The target is the pyrroline-5-carboxylate reductase catalytic N-terminal domain-containing protein from Actinomycetota.

Target sequence: MNISVLGTGMVGRTIAGRLHELGHTVAIGTRDPQATLARVDPDQMGNPPFTTWHAAHPGVELTTFADAAARASLLVNASSGGATLDVLDLAGADNLRGKVLLDVANPLDFSAGFPPTLSVKDTDSLAEQVQRAYPEVKVVKSLNTLTASLMVDPGSLGESSTVFVSGDDAGAKAEVVELLKSFGHDDVIDLGPLETARGTEMLLPLWLRVMGALGTGQFNFKVVR

Starting binder: MEKIKMTRKEFKELQREVFSLLFGEPEGESPTDDEEVRKKLFKDFAEWVKKNINIEIEDVDDD

In silico complex, binder last:
Amino acid sequence: MNISVLGTGMVGRTIAGRLHELGHTVAIGTRDPQATLARVDPDQMGNPPFTTWHAAHPGVELTTFADAAARASLLVNASSGGATLDVLDLAGADNLRGKVLLDVANPLDFSAGFPPTLSVKDTDSLAEQVQRAYPEVKVVKSLNTLTASLMVDPGSLGESSTVFVSGDDAGAKAEVVELLKSFGHDDVIDLGPLETARGTEMLLPLWLRVMGALGTGQFNFKVVR
Amino acid sequence: MEKIKMTRKEFKELQREVFSLLFGEPEGESPTDDEEVRKKLFKDFAEWVKKNINIEIEDVDDD
């Protein structure tokens, strides 16, 4: 399948690399590919620069948001929640129209420092904001509830854990569920319409408290039933 | 409940993991690109960890 990942950060690289390993044709979209490749130092968090990662993944093409969106049959939004609408504007509504968009972002607000608050919650969601802005896109919310490595390799935990899908298009959700299963997710709960993304987007405060209690981000939740 | 002890190196790895998840790809301006914002966020994270959750950072070097 032709899959494009929007964003060159650790989430985007991790998803793109795994999709490529699974045999998909993968492109990563960014604002300015030349500027991205010119950055040769680790980022401010100590992650390697994109160009170091890209040298190890020559089969994954780096291109603009618009070109990445135009060529894809399925898109992954791996941009930050604060940047998502700007990224999709650069991708272009015509390029996005009719396509499945897997949204993994969290609507985080750092204006008061750490811990972040949620910029939208309760009666709305980032996923719903995206769907309203792009009514012809098939938005599916998933994977925003665990770290990037676990998004694409949940088996590394050594036992089953749960991820969710939310979205208004049944075919788009089924396509995303197949993708999640190909990563190794064996417990996928369809929460129903996109409105249910409000719940999974509001999981982050609990995630932070569990991270603190365990001293690691290498965990996920399980719905035992 | 006993606090989890970790080295400063282990704490920085946890910080990297958490902020990489939380920020995603900053295809616009990232909070961590501004030096003053970055320093405040990392300080807030360290204080939040020490004060409010079950982690204690071992203070072996101030380097």
């Amino acid at each position: 399948m032709n899959i494009s990942v929007l964003g060159t950060g650790m989430v985007g690289r991790t998803i793109a690399g795994r999709l490529h390993e699974l045999g998909h044709t993968v492109a990563i979209g960014t604002r300015d590919p030349q500027a991205t490749l010119a950055r040769v130092d680790p980022d401010q968090m100590g992650n390697p620069p994109f160009t170091t990662w890209h040298a190890a993944h020559p089969g994954v093409e780096l291109t603009t948001f618009a070109d990445a969106a135009a060529r894809a049959s399925l898109l992954v939004n791996a941009s930050s929640g604060g940047a998502t609408l700007d990224v999709l504007d650069l991708a272009g509504a015509d390029n996005l129209r009719g396509k499945v968009l897997l949204d993994v972002a969290n609507p985080l607000d750092f204006s008061a420092g750490f811990p972040p608050t949620l910029s939208v919650k309760d009666t709305d969601s980032l996923a719903e904001q995206v769907q309203r802005a792009y009514p012809e896109v098939k938005v599916v919310k998933s994977l925003n509830t665990l770290t990037a490595s676990l998004m694409v390799d949940p088996g590394s935990l050594g036992e089953s854990s749960t991820v969710f899908v939310s979205g208004d298009d049944a075919g788009a959700k089924a396509e995303v569920v197949e993708l999640l299963k190909s990563f190794g997710h064996d417990d996928v709960i369809d929460l129903g319409p996109l409105e249910t993304a409000r719940g999974t987007e509001m999981l982050l405060p609990l995630w932070l408290r569990v991270m603190g209690a365990l001293g690691t981000g290498q965990f996920n939740f399980k719905v035992v039933r | 409940m006993e606090k989890i002890k970790m080295t400063r190196k282990e704490f920085k790895e946890l910080q990297r993991e958490v902020f990489s998840l939380l920020f995603g790809e900053p295809e616009g301006e990232s909070p961590t690109d501004d030096e003053e914002v970055r320093k405040k966020l990392f300080k807030d994270f360290a204080e939040w960890v020490k004060k409010n959750i079950n982690i204690e950072i071992e203070d072996v070097d101030d380097d």

The structures here are computed models, and each verdict on binding is a prediction drawn from how a structure prediction model scored the interface, not a laboratory measurement.

The first step combined two mutations in the binder, Glu29 to Asp in the loop after the first helix and Asp33 to Phe further along it. The pair was predicted to be tolerated, scoring about level with the starting design, which was kept. Neither original residue had a steady contact with the target. Asp29 gained none, while Phe33 settled against the target's Phe110, a natural match of two aromatic rings. Meanwhile the neighboring Glu27 lost some contacts around the target's Gly7 and Thr8, which may have offset that gain.

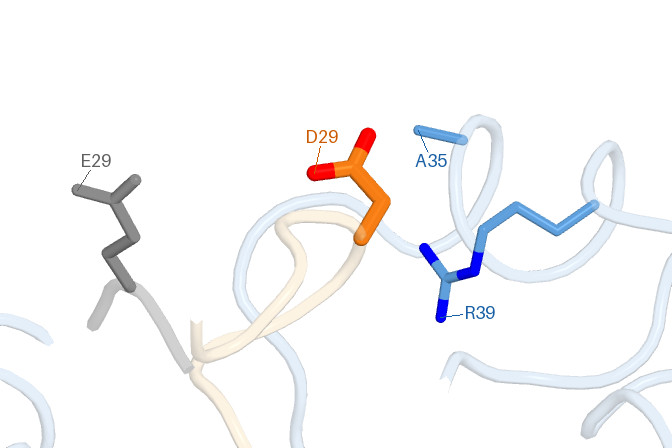
Glu29 to Asp in the binder, old side chain gray and new one orange, with the target's Ala35 and Arg39 in blue. Dashes in these pictures mark polar contacts in a single prediction; only those that persist from model to model count as bonds in the text.

Next came Glu25 to Thr and Glu27 to Gln, in the same loop. By the score this made almost no difference, and the starting design remained the best so far. Glu25 had rested on the target's Thr8 and Gly9; Thr25 moved to Ser79 and Ser80. Glu27 had hydrogen-bonded to Thr8 and Thr30, and Gln27 held nothing steadily. The binder's Glu29, however, picked up hydrogen bonds to those same two threonines, which probably made up for the loss.

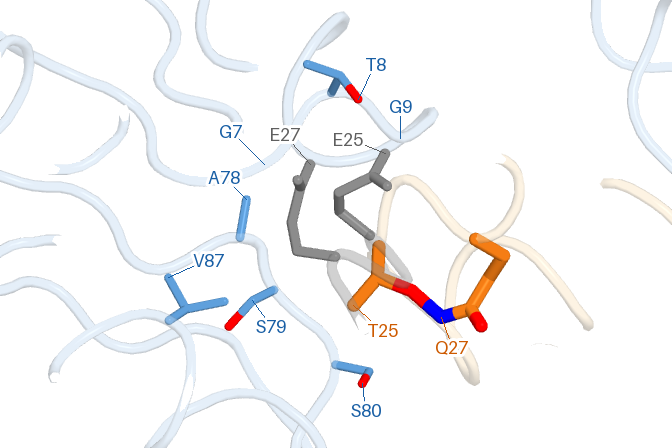
Glu25 to Thr and Glu27 to Gln, with the target's Gly7, Thr8, Gly9, Ala78, Ser79, Ser80 and Val87.

Four mutations were then made to the starting design: Arg16 to Ala, Glu17 to Met and Phe19 to Tyr on the first helix, and Glu27 to Lys in the loop. Together they were inferior by the score and were dropped. The model did not settle on a trustworthy placement, so the new contacts can't be read. What was at stake is clearer: Glu17's side chain had hydrogen-bonded to the target's Gln218 and the backbone of Gly217, which methionine's nonpolar side chain cannot do. That may have contributed, but nothing here separates the four.

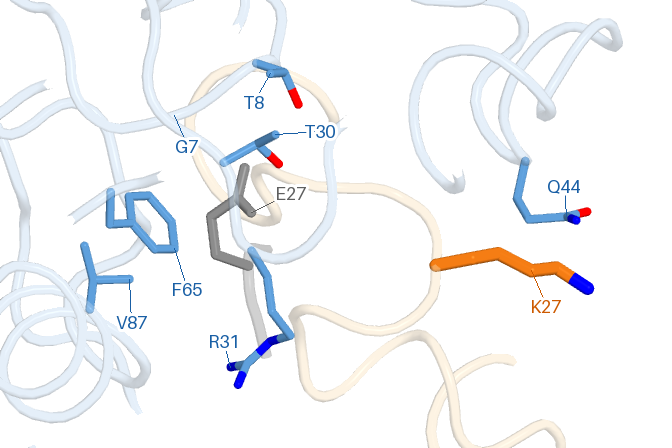
Glu27 to Lys, with the target's Gly7, Thr8, Thr30, Arg31, Gln44, Phe65 and Val87.

Another group of four followed, again on the starting design: Arg16 to Glu, Glu17 to Leu, Gly24 to Leu and Phe45 to His. It was expected to be a weaker binder, and the starting design stayed in place. Once more the binding pose was too uncertain to interpret. In the starting design Arg16 hydrogen-bonded to the backbone of the target's Met45, and Phe45, on the second helix, lay against Phe114 and Met211. Swapping that phenylalanine for a more polar histidine plausibly suited the greasy patch less well, though the blame cannot be assigned.

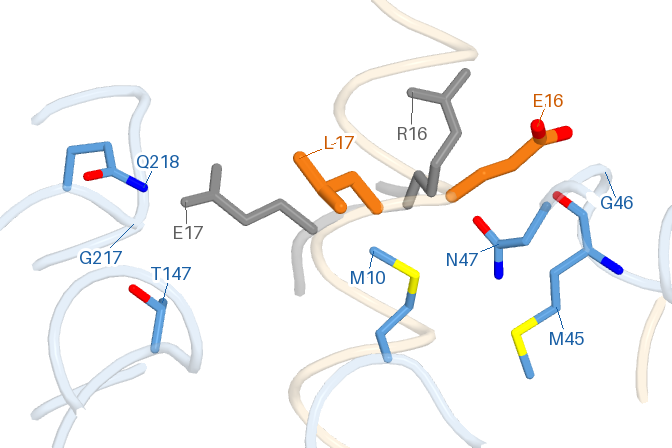
Arg16 to Glu and Glu17 to Leu, with the target's Met10, Met45, Gly46, Asn47, Thr147, Gly217 and Gln218.

The following step changed Phe23 to Leu, Glu29 to Asp, Leu41 to Val and Ile53 to Ala. It was superior by a large margin and became the best design so far, so all four mutations were carried forward. Leu23 kept the target's Phe110 but let go of Met45, while Val41 and Ala53 kept their predecessors' contacts. The clearest gain was at Asp29, which now hydrogen-bonded to Thr8 and Thr30. A short acidic side chain suits those hydroxyl groups, a likely part of the improvement, though the mutations were not tested separately.

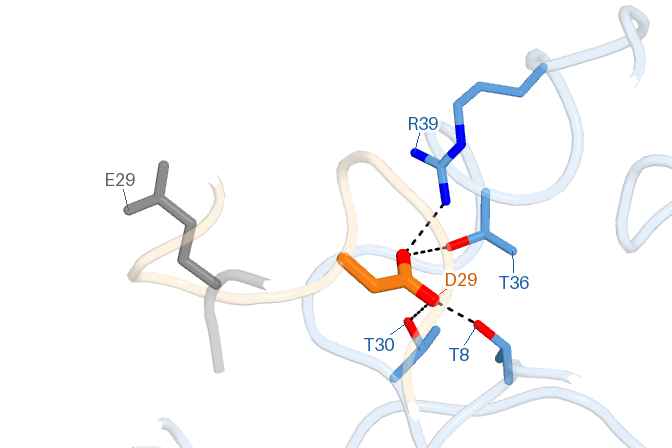
Glu29 to Asp, with the target's Thr8, Thr30, Thr36 and Arg39.

On that new background, Arg16 to Val and Glu17 to His were tried on the first helix. The pair was predicted to be badly damaging and was not kept. Val16 only grazed Met45 and Asn47, where arginine had made a hydrogen bond. His17 sat against Gln218 but lost the side-chain hydrogen bonds that glutamate had made there and to the backbone of Gly217. The likeliest reason is this loss of polar contacts at two adjacent positions.

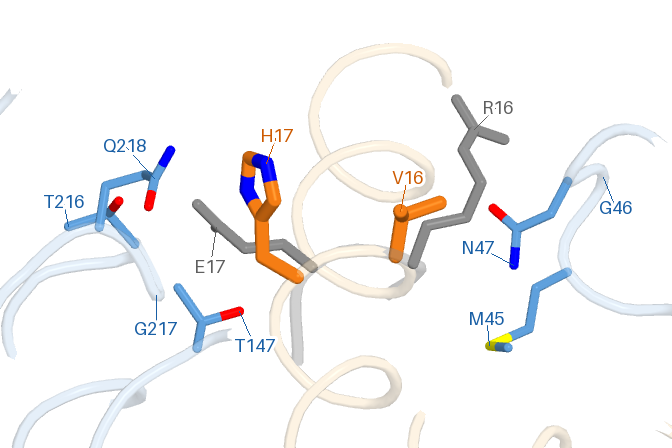
Arg16 to Val and Glu17 to His, with the target's Met45, Gly46, Asn47, Thr147, Thr216, Gly217 and Gln218.

Glu17 to Tyr was paired with Glu35 to Lys, at the start of the second helix. The result was inferior by the score, so the best design so far stood. Tyr17 made only light contact with the target's Thr147, Ser149 and Gln218, replacing a glutamate that had been firmly hydrogen-bonded. Position 35 had little contact before and none after, so the loss at 17 is the more natural suspect, even though the two were tested together.

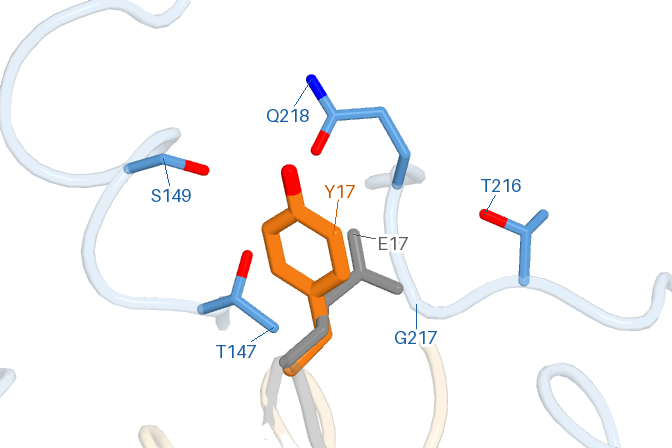
Glu17 to Tyr, with the target's Thr147, Ser149, Thr216, Gly217 and Gln218.

Tyrosine at 17 returned in a larger set: Ile4 to Val, Glu17 to Tyr, Leu22 to Ala and Glu27 to Arg. This combination was expected to be a much weaker binder and was rejected. Tyr17 again had only loose contacts. Leu22 had filled space against the target's Leu108 and Phe114; the smaller Ala22 reached Phe110 instead. Less nonpolar surface at 22 may have added to the trouble at 17, but the set cannot be untangled.

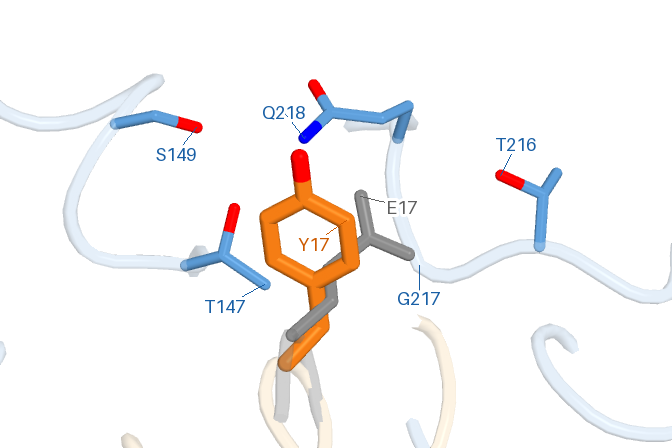
Glu17 to Tyr in the four-mutation variant, with the target's Thr147, Ser149, Thr216, Gly217 and Gln218.

Then Leu21 became Phe on the first helix, and Val41 went back to Leu on the second. The pair was superior by the score, and both mutations joined the best design so far. Phe21 stayed against the target's Leu146, Thr147 and Trp207, and Leu41 kept Phe110, Gly113 and Phe114. A larger aromatic side chain beside a tryptophan is a sensible fit. Still, the whole pose shifted and some Glu17 contacts went, so the contact list doesn't fully explain the gain.

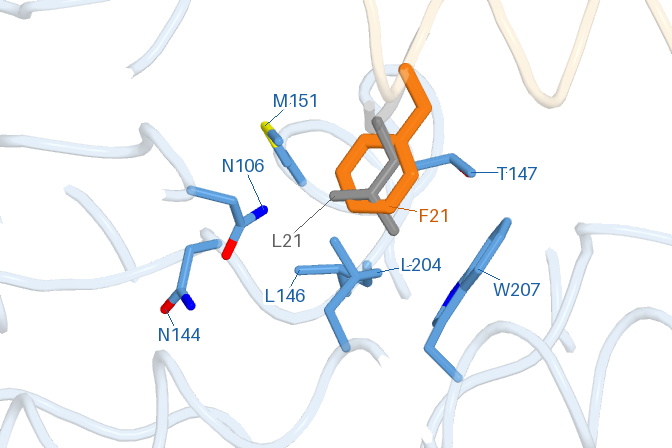
Leu21 to Phe, with the target's Asn106, Asn144, Leu146, Thr147, Met151, Leu204 and Trp207.

Four mutations were next placed on this design: Arg16 to Phe, Leu22 to Asp, Glu35 to Met and Arg38 to Lys. They were predicted to be strongly damaging and went no further. Asp22 found a hydrogen bond to the target's Ser80, yet it still lay against Leu108 and Phe110. Putting a negative charge against such nonpolar side chains is probably costly. Phe16 also gave up arginine's hydrogen bond to Asn47, and Lys38 lost its hold on Gln44.

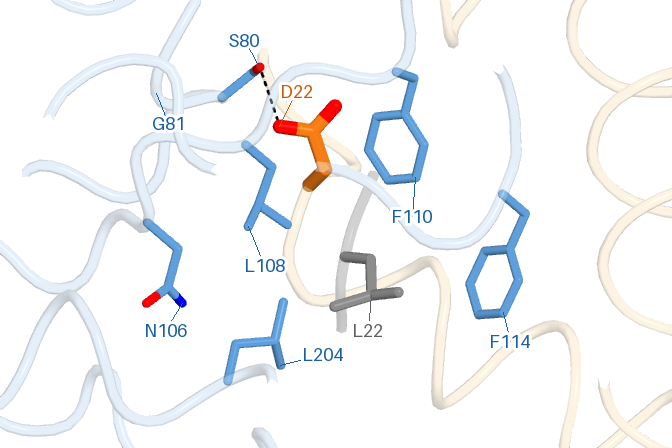
Leu22 to Asp, with the target's Ser80, Gly81, Asn106, Leu108, Phe110, Phe114 and Leu204.

Phe21 to Ile and Leu41 to Trp revisited the two positions just altered. By the score the variant was far inferior, and Phe21 and Leu41 were retained. Ile21 still touched Leu146, Leu204 and Trp207, so contact was not simply lost there. Trp41 kept Phe110 but dropped Gly113 and Phe114, which suggests that its bulk fitted the site poorly.

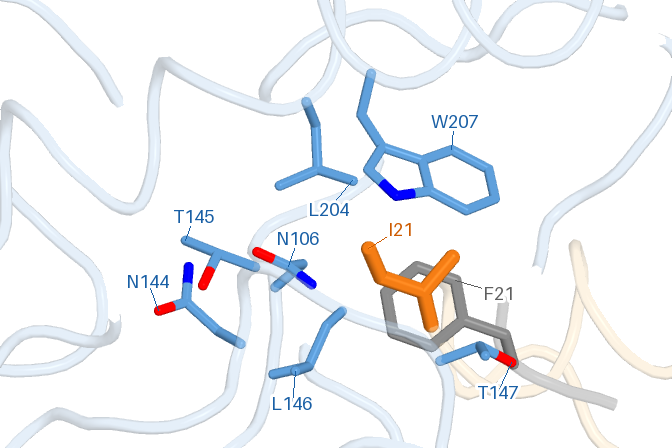
Phe21 to Ile, with the target's Asn106, Asn144, Thr145, Leu146, Thr147, Leu204 and Trp207.

Two mutations on the second helix came next, Phe42 to Tyr and Phe45 to Pro. They were predicted to be severely damaging, and the best design so far was unchanged. Tyr42 held the same neighbors as phenylalanine, Gln44 and Met45 of the target. Pro45 lost Phe114 and Met211 altogether. Proline also tends to disrupt a helix, so it is the likelier culprit, though no variant isolates it.

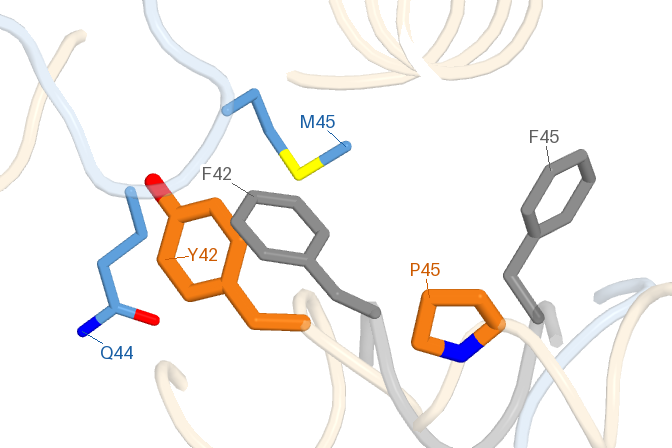
Phe42 to Tyr and Phe45 to Pro, with the target's Gln44 and Met45.

A set of Arg16 to Tyr, Phe21 to Asn, Glu27 to Asp and Asp29 to Tyr was expected to be a weaker binder and was set aside. Asn21 swapped an aromatic ring for a small polar group and lost Leu146 and Trp207. Asp27 formed a salt bridge with the target's Arg31 but gave up the hydrogen bonds to Thr8 and Thr30, while Tyr29 lost its own salt bridge to Arg31. The poor match of asparagine to a nonpolar pocket is one plausible cause among several.

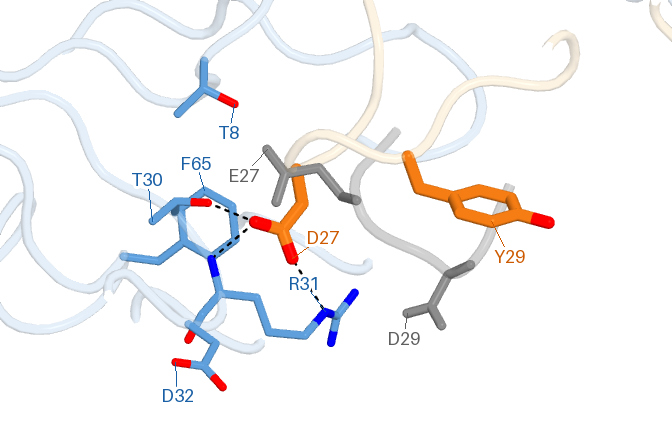
Glu27 to Asp and Asp29 to Tyr, with the target's Thr8, Thr30, Arg31, Asp32 and Phe65.

With Glu27 to Trp and Asn54 to Ile, the latter near the end of the chain, the score fell heavily and neither mutation was kept. Ile54 preserved the backbone pairing with the target's Gly212 and the contact with Ala213. Trp27, by contrast, lost every hydrogen bond glutamate had made to Thr8, Thr30 and Arg31. Losing those polar contacts probably mattered most, as tryptophan lacks an acidic group to replace them.

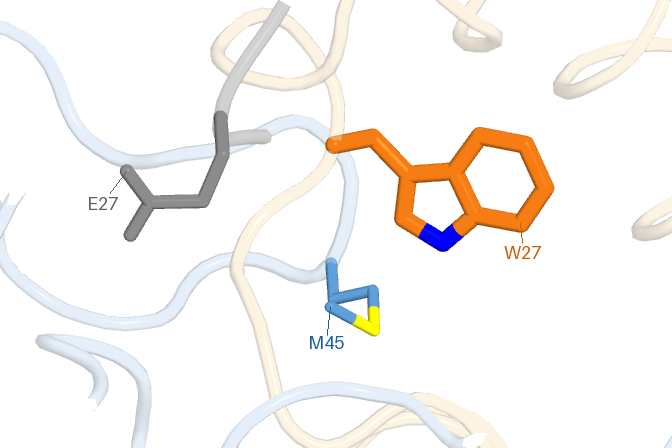
Glu27 to Trp, with the target's Met45.

Thr32 to Asn and Ala53 to Leu were then tried in two different loops. This pair, too, was predicted to be highly damaging, and it was discarded. Both new residues touched what the old ones had, Phe110 for 32 and Gly212 for 53. The losses were next door: the binder's Trp48 came away from Met211 and Gly212, and Asn54 lost its backbone hydrogen bond to Gly212. The larger leucine may have crowded its neighbors.

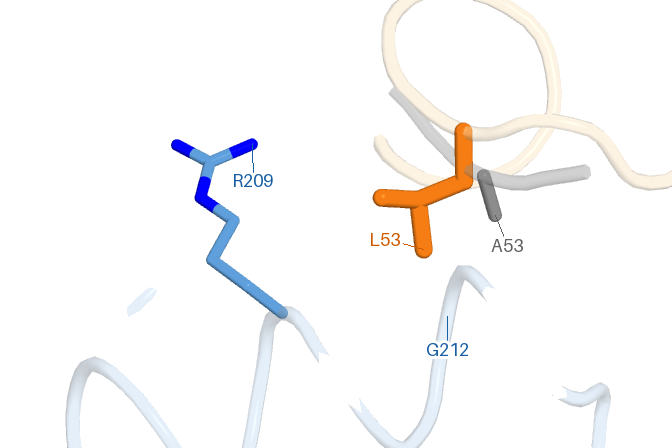
Ala53 to Leu, with the target's Arg209 and Gly212.

Ile4 to Leu, on the first strand, was joined with Glu27 to Arg. The variant was inferior by the score, leaving the best design so far as it was. Leu4 kept its place against the target's Leu214. Arg27 kept nothing steady, and the binder's Glu25 lost its salt bridges to Arg13 and Arg39. A positive charge near the target's Arg31 is likely to be unwelcome.

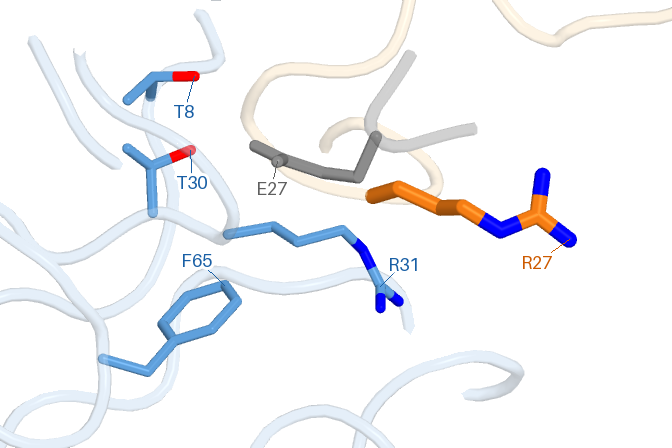
Glu27 to Arg, with the target's Thr8, Thr30, Arg31 and Phe65.

Glu25 to Asp and Asp29 to Phe reworked the loop again. The pair was predicted to be advantageous and became the new best design so far. Glu25 had formed salt bridges with Arg13 and Arg39; Asp25 instead hydrogen-bonded through its side chain to the backbone of Thr8, Gly9, Val11 and Gly12. Phe29 exchanged a salt bridge with Arg31 for broad contact with Ala83, Val87 and Leu90, among others. The shorter acid and the added nonpolar surface both look favorable, but their shares are unknown.

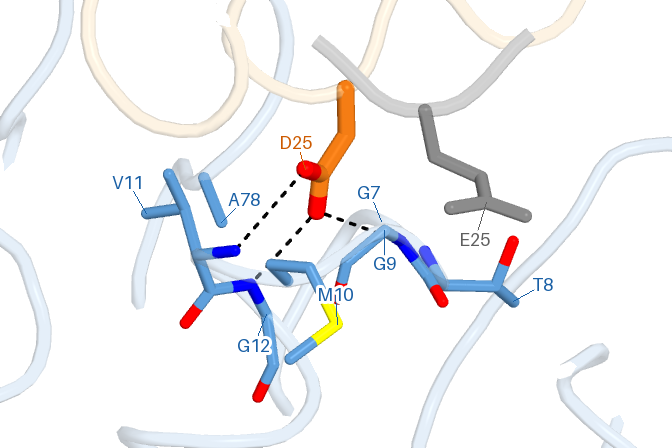
Glu25 to Asp, with the target's Gly7, Thr8, Gly9, Met10, Val11, Gly12 and Ala78.

Leu41 to Val and Ile55 to Val trimmed two nonpolar side chains. The result was expected to be a weaker binder, so both mutations were left out. Val41 lost the target's Phe114, and Val55 had only a faint hold near Gly215. Less nonpolar surface is the simplest explanation, with no way to divide it between the two.

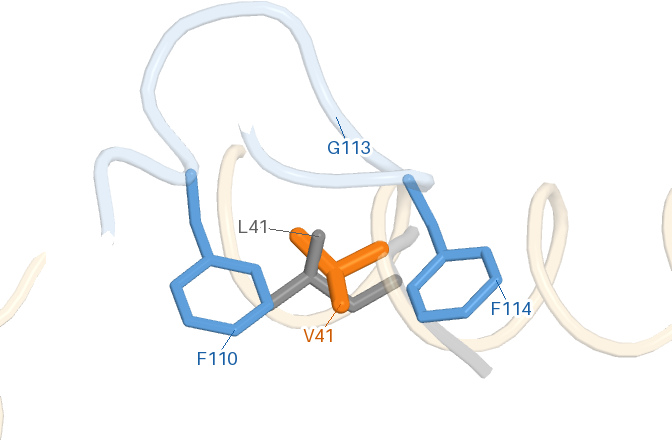
Leu41 to Val, with the target's Phe110, Gly113 and Phe114.

The best design overall is therefore the one that gained Asp25 and Phe29, and it is predicted to be far superior to the starting binder.

Final binder: MEKIKMTRKEFKELQREVFSFLLGDPEGFSPTDDEEVRKKLFKDFAEWVKKNANIEIEDVDDD

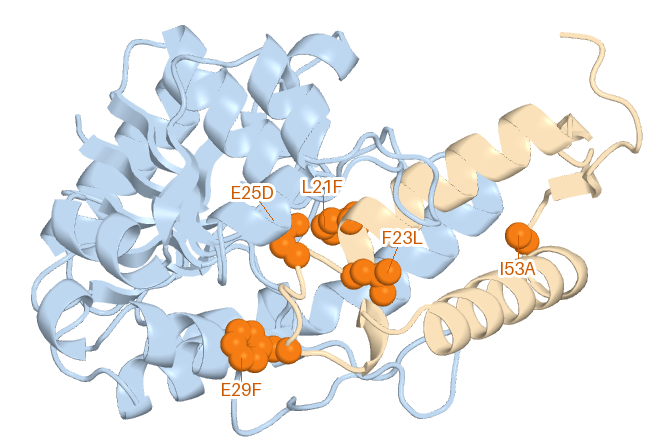
The whole final complex, target pale blue and binder pale orange, with the side chains that differ from the start as orange spheres.

Taken together, the predictions favor a binder with a nonpolar face and a few well-placed polar residues. On the first helix, position 21 favors phenylalanine near the target's Leu146 and Trp207, and position 22 a leucine; alanine and aspartate there appeared only in variants that fell badly. On the second helix, Phe45 and Trp48 cover Phe114 and Met211, so proline or a polar residue at 45 is best avoided. Position 41 wants a medium-sized nonpolar side chain: leucine did well, valine gave mixed results, and tryptophan came with a large loss.

The polar positions are less forgiving. Every replacement of Arg16 or Glu17 came in a losing combination, which favors keeping arginine near Met45 and Asn47 and glutamate near Gly217 and Gln218. In the loop, aspartate at 25 suits the exposed backbone around Thr8 to Gly12. Glutamate at 27 suits Thr8 and Thr30; glutamine was tolerated once, but lysine, arginine and tryptophan all came with losses. Position 29 accepted aspartate and then phenylalanine, but tyrosine only in a losing set. Near Gly212, a small residue at 53 looks safer than a bulky one. Since most mutations were tested in company, these are leanings to test one at a time.